User: The starting design is a 73-residue minibinder: MSKEYKLKKAKFLFKLFLERLDKNVNDFEKFLSKKNVSEKEKEKAVKDFRESFIRYAKTLKILAEAMIELESQ

Its target is a bacterial toxin, or possibly one domain of it: MSEFDWNDEKNLFLEKTRGIGFEDVVFHIHNGDVLDVIRHPDKDRYPNQNIIILNVEGYVYLVPYVKEKGTRFLKTIIPSRKATREYLA

How does the design sit on the toxin?

Model: Mainly through its first helix. Binder Phe12 lies against target Val26, Phe27 and His30. Binder Leu13 and Leu16 touch target Glu23, and Leu16 also reaches target Val26. Binder Lys9 forms salt bridges with target Asp24 and Glu57, as binder Arg20 does with target Asp5 and Asp8. These structures and all effects on binding are a prediction model's plausible guesses, not measurements.

User: What do the binder mutations F12L and L16M do together?

Model: Predicted affinity falls sharply, and no reliable pose remains. Losing the aromatic ring against target Val26, Phe27 and His30 may matter, but this variant cannot separate the two mutations.

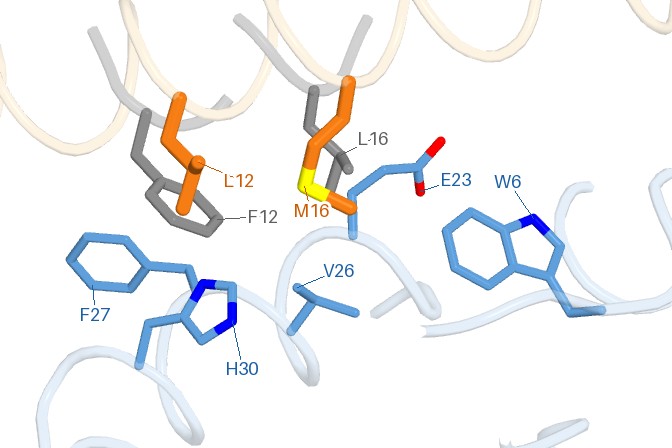
F12L and L16M, with old side chains gray, new ones orange, and target Trp6, Glu23, Val26, Phe27 and His30 blue. Only one of the repeated predictions is pictured each time, with dashes for its possible hydrogen bonds; a bond that most other predictions lack is treated as absent in the text.

User: And L16M alone?

Model: Predicted affinity is essentially unchanged, so the start remains the current lead. Methionine keeps leucine's contacts with target Glu23 and Val26 and adds Trp6. This points to F12L, alone or in combination, as the earlier problem.

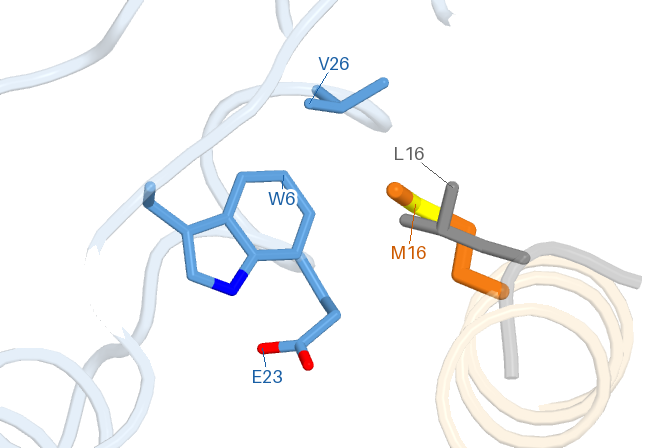
L16M beside target Trp6, Glu23 and Val26.

User: What about F31K?

Model: This variant is expected to be a stronger binder and becomes the current lead. Neither side chain steadily touches the toxin, so the effect is probably indirect. Elsewhere, binder Phe17, Lys44 and Glu51 gain contacts with target Glu23, Glu9 and Leu12, respectively.

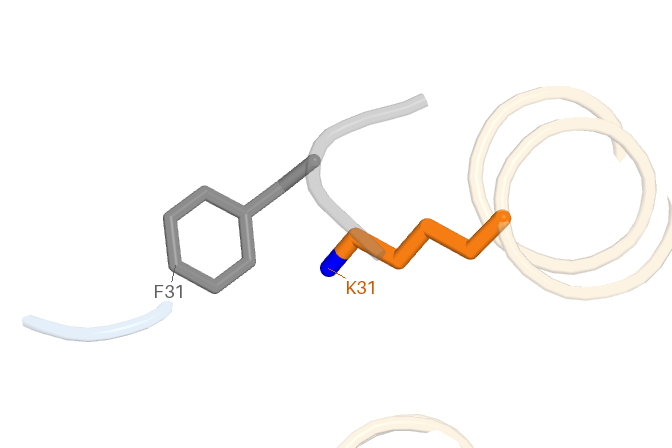
F31K, with the old binder laid onto the new pose.

User: How does R55A fare on that background?

Model: It is far less likely to bind, by the model. Arg55, in the binder's second helix, rests on target Leu12 and forms salt bridges with Glu15 and Glu23. Alanine, short and uncharged, keeps none of this, and the contacts gained with F31K disappear too.

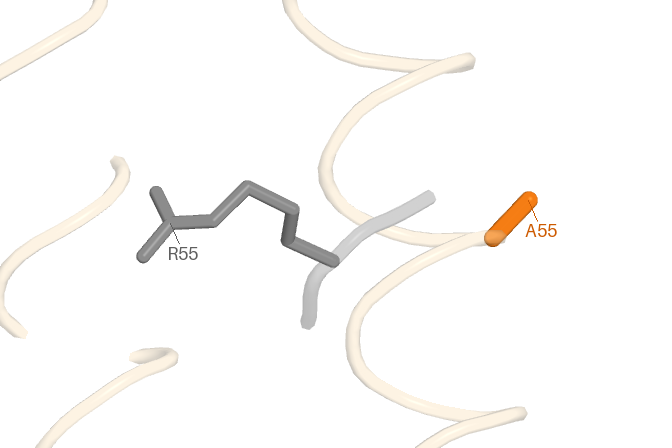
R55A, with the old binder superimposed on the new pose.

User: What happens with L16Y and R20N?

Model: The variant is expected to be a much weaker binder and cannot be placed reliably. Tyrosine may crowd leucine's spot on target Glu23 and Val26, while neutral asparagine cannot replace arginine's salt bridges to target Asp5 and Asp8. Either or both could be responsible.

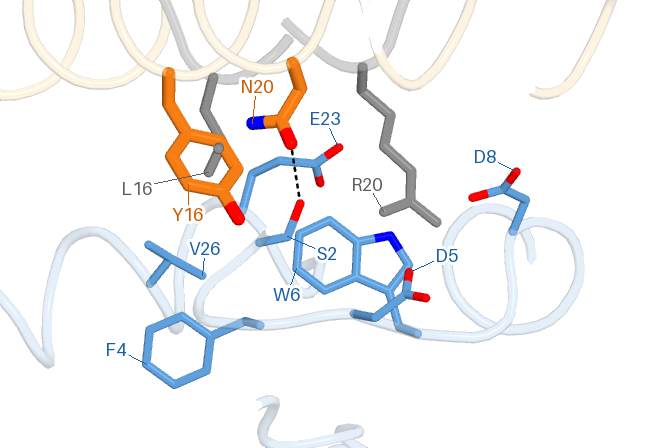
L16Y and R20N near target Asp5, Trp6, Asp8, Glu23 and Val26.

User: And R55W?

Model: Predicted affinity falls, though less than with alanine. Tryptophan also loses arginine's hold on target Leu12, Glu15 and Glu23, along with the contacts gained with F31K. Bulk apparently cannot replace a flexible, positive side chain here.

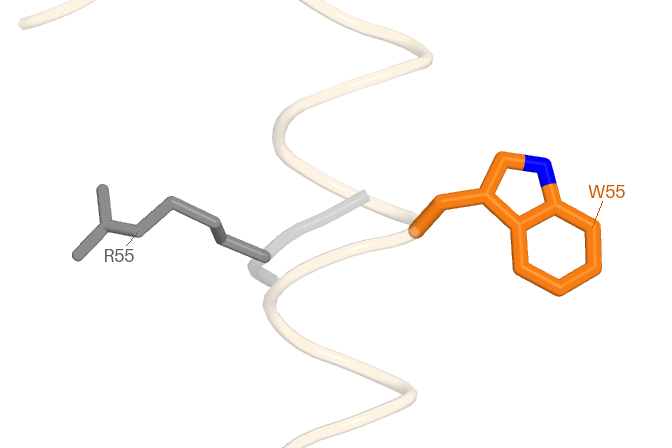
R55W, with the old binder overlaid on the new pose.

User: What does L16V do?

Model: Predicted affinity rises, making this the current lead, with F31K retained. The smaller valine still touches target Glu23 but no longer Val26, and binder Lys23 and Glu51 lose salt bridges. These contacts do not explain the gain.

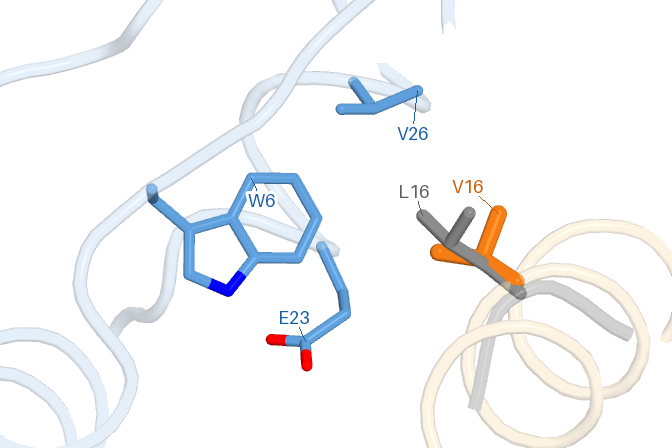
L16V beside target Trp6, Glu23 and Val26.

User: How about A57I with L60R?

Model: This variant is much less likely to bind, by the model. Neither position has a lasting target contact before or after. New salt bridges from binder Lys9 and Lys47 to target Asp24 and Glu9 leave the drop unexplained.

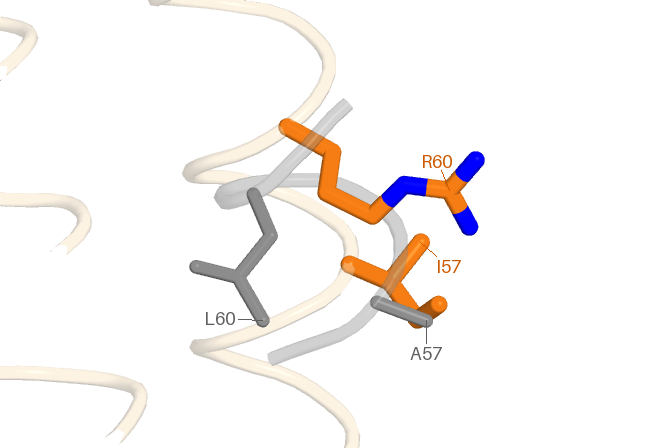
A57I and L60R, with no target residue close enough to draw.

User: And L60R by itself?

Model: Predicted affinity falls, less steeply, suggesting that A57I adds harm in the pair. Like leucine, arginine in this binder loop finds no steady partner on the toxin, although binder Lys9 again pairs with target Asp24.

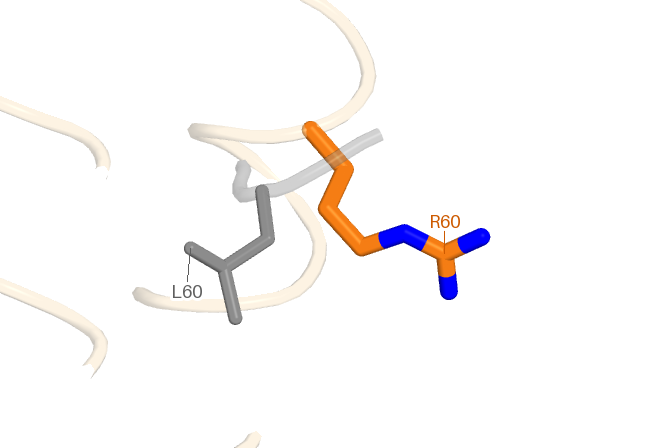
L60R, with no target residue in drawing range.

User: What about V16L together with L60R?

Model: It is expected to be a stronger binder and becomes the current lead. Binder Leu16 regains target Val26, and binder Arg60 now forms salt bridges with target Glu15 and Glu23. Binder Tyr56 also gains a hydrogen bond to the backbone of target Asp8.

The mutations depend on each other: the predictions prefer Val16 when the binder has Leu60, but Leu16 when it has Arg60. Perhaps Leu16 seats the binder so that the arginine can reach the acidic patch.

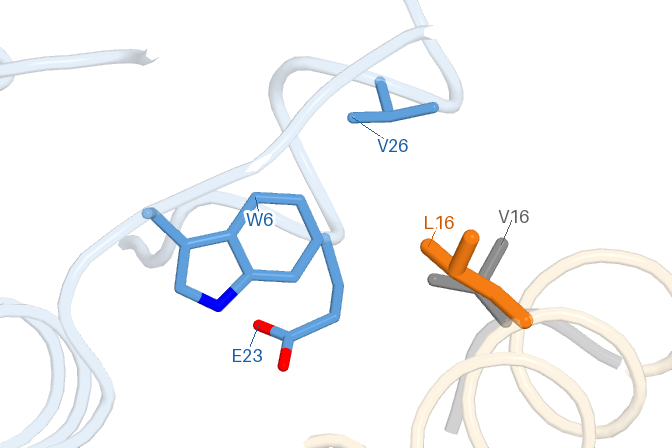
V16L beside target Trp6, Glu23 and Val26.

User: What follows from F17R and E43K?

Model: Predicted affinity falls steeply. Unlike the phenylalanine, binder Arg17 pairs with target Glu15 and Glu23, while position 43 stays out of contact. The pose shifts, and binder Lys23 and Tyr56 lose contacts. Arg17 may compete with Arg60 for the same target acids, but neither mutation is tested alone.

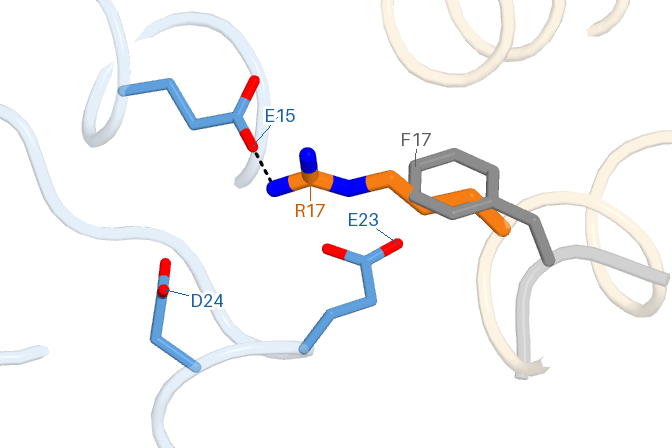
F17R near target Glu15, Glu23 and Asp24.

User: And D27N?

Model: The variant is far less likely to bind, by the model. Neither side chain holds the target, yet the pose moves and binder Lys23, Tyr56 and Arg60 each give up a contact. The negative charge may help organize the binder itself.

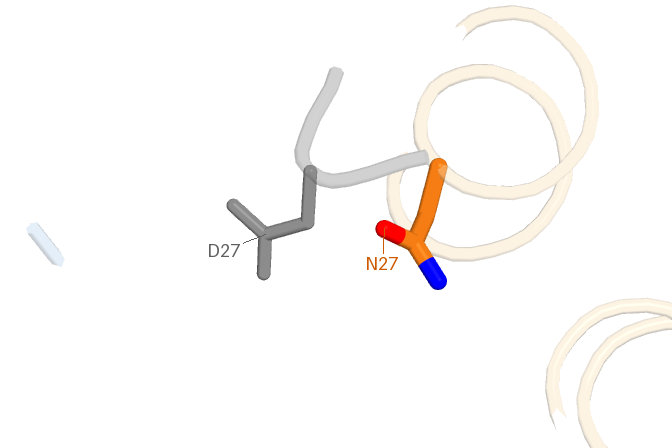
D27N, with no target residue near enough to show.

User: How does E65L do?

Model: It is expected to be a weaker binder. This position in the binder's third helix has no stable target contact with either residue, so the contacts offer no explanation.

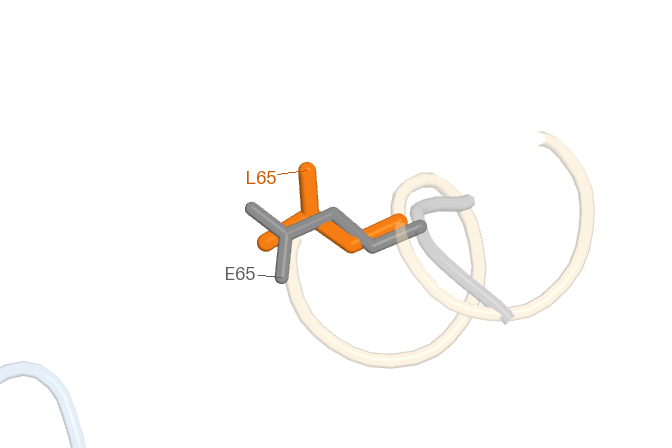
E65L, with no target residue in drawing range.

User: What about A64K?

Model: Predicted affinity falls a long way. This third-helix position stays off the target, but the binder shifts, and its Lys23 loses target Ser2 and Asp5. A long, charged side chain may fit poorly where alanine sits.

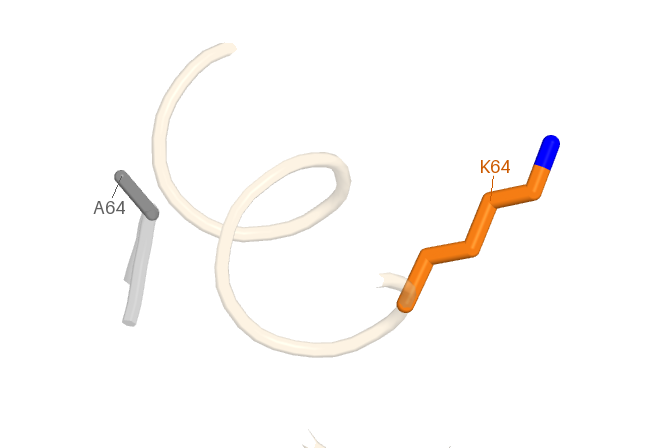
A64K, with the old binder laid onto the new pose.

User: And K6Y, in the first helix?

Model: It is expected to be a much weaker binder. Lysine has no steady partner, and tyrosine only grazes target Glu57. Removing positive charge near an acidic surface might matter, but no lost contact accounts for the result.

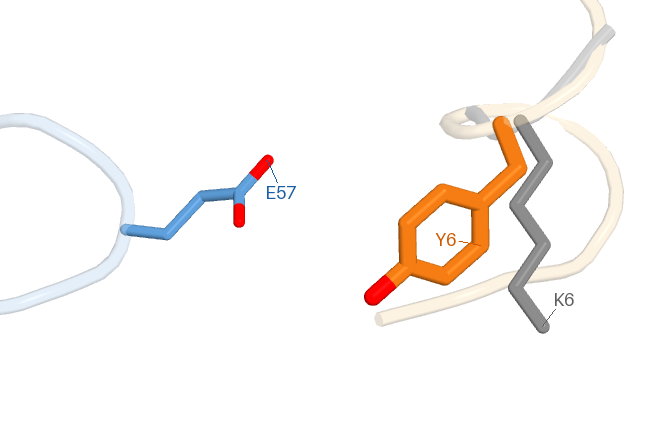
K6Y near target Glu57.

User: What does Y5N do next door?

Model: Predicted affinity holds about level, and the current lead stays. Asparagine loses tyrosine's packing against target Phe27 and its hydrogen bond to target Glu57, which also parts from binder Lys9. These contacts seem dispensable.

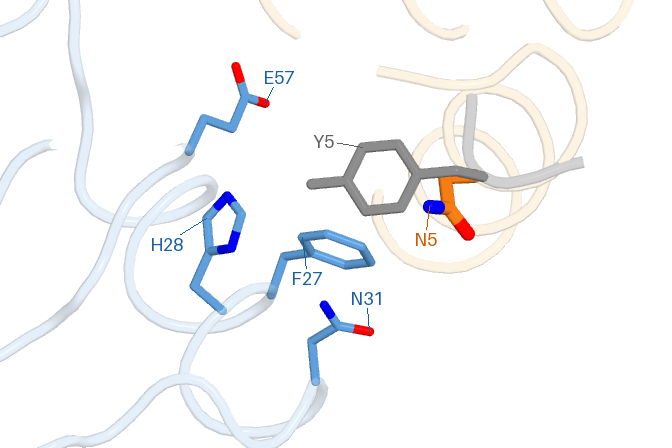
Y5N with target Phe27, His28, Asn31 and Glu57.

User: How about I62A?

Model: By the model, this variant is far less likely to bind. Binder Ile62 nestles against target Glu23 and Asp24, and its backbone hydrogen-bonds to target Glu15. Alanine loses even the backbone bond, suggesting that the larger side chain holds this segment in place.

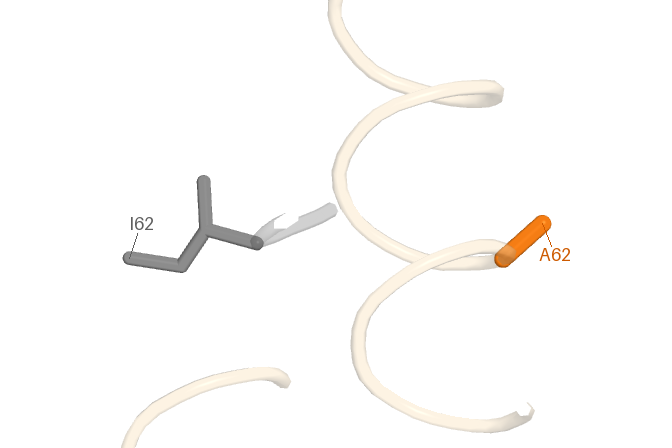
I62A, with the old binder superimposed on the new pose.

User: What happens with E19A and D27N together?

Model: Predicted affinity falls sharply. Neither position engages the target before or after, but the contacts lost with D27N alone vanish again, and binder Asp48 approaches the like-charged target Asp8. D27N could account for the drop, leaving E19A's effect unknown.

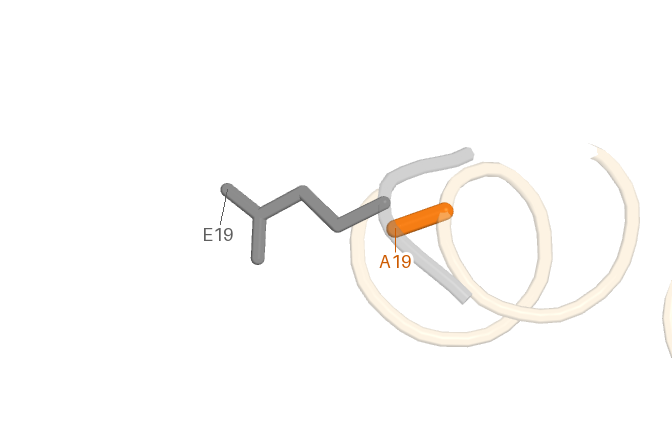
E19A, with no target residue close enough to draw.

User: And K61N?

Model: It is expected to be a weaker binder. The backbone hydrogen bond to target Glu15 survives, so the contacts do not show why. Lysine's charge may suit the acidic surroundings better.

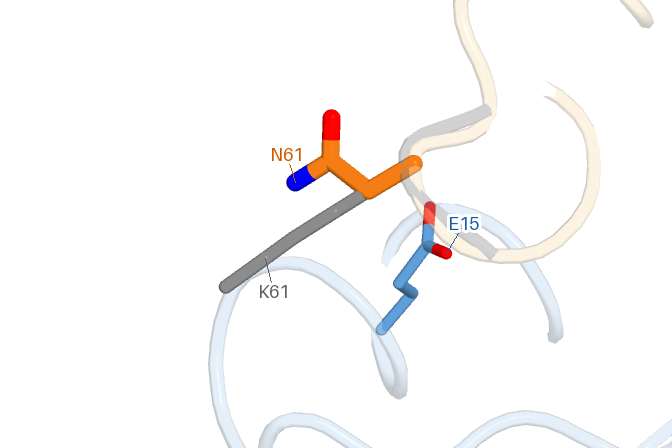
K61N beside target Glu15.

User: Which design comes out best overall?

Model: The current lead, with this sequence: MSKEYKLKKAKFLFKLFLERLDKNVNDFEKKLSKKNVSEKEKEKAVKDFRESFIRYAKTRKILAEAMIELESQ

It differs from the start by F31K and L60R, since position 16 returns to leucine. It is expected to be a much stronger binder, and its interface is confidently predicted.

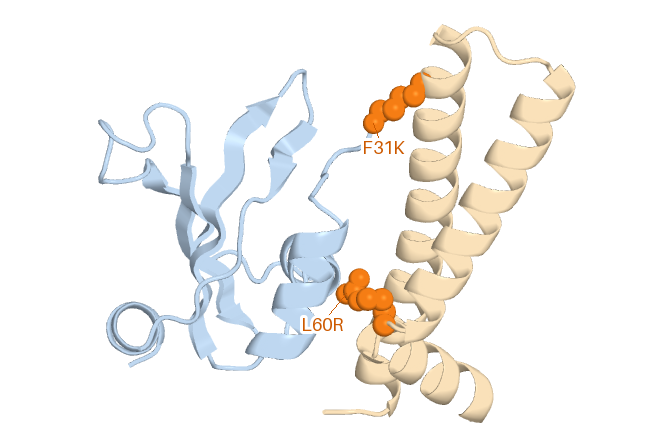
The final complex, with the target pale blue, the binder pale orange and side chains that differ from the start as orange spheres.

User: What does this target want from a binder?

Model: The predictions favor hydrophobic packing flanked by well-placed positive charges. On the binder's first helix, that means aromatic Phe12 against target Val26, Phe27 and His30, with Leu13 and Leu16 against target Glu23. Binder Lys9 and Arg20 pair with target acids on either side, although neither is tested alone.

They also favor an arginine reaching target Glu15 and Glu23, supplied by binder Arg55 in an earlier lead and by Arg60, together with Leu16, in the final one. Beside it, the binder does best with positive Lys61 and bulky, hydrophobic Ile62.

The predictions disfavor replacing the arginine that serves this patch, shrinking binder Ile62, or assuming that extra salt bridges always help. They also favor keeping binder Lys6, Asp27, Lys31, Ala64 and Glu65, even though none steadily touches the toxin.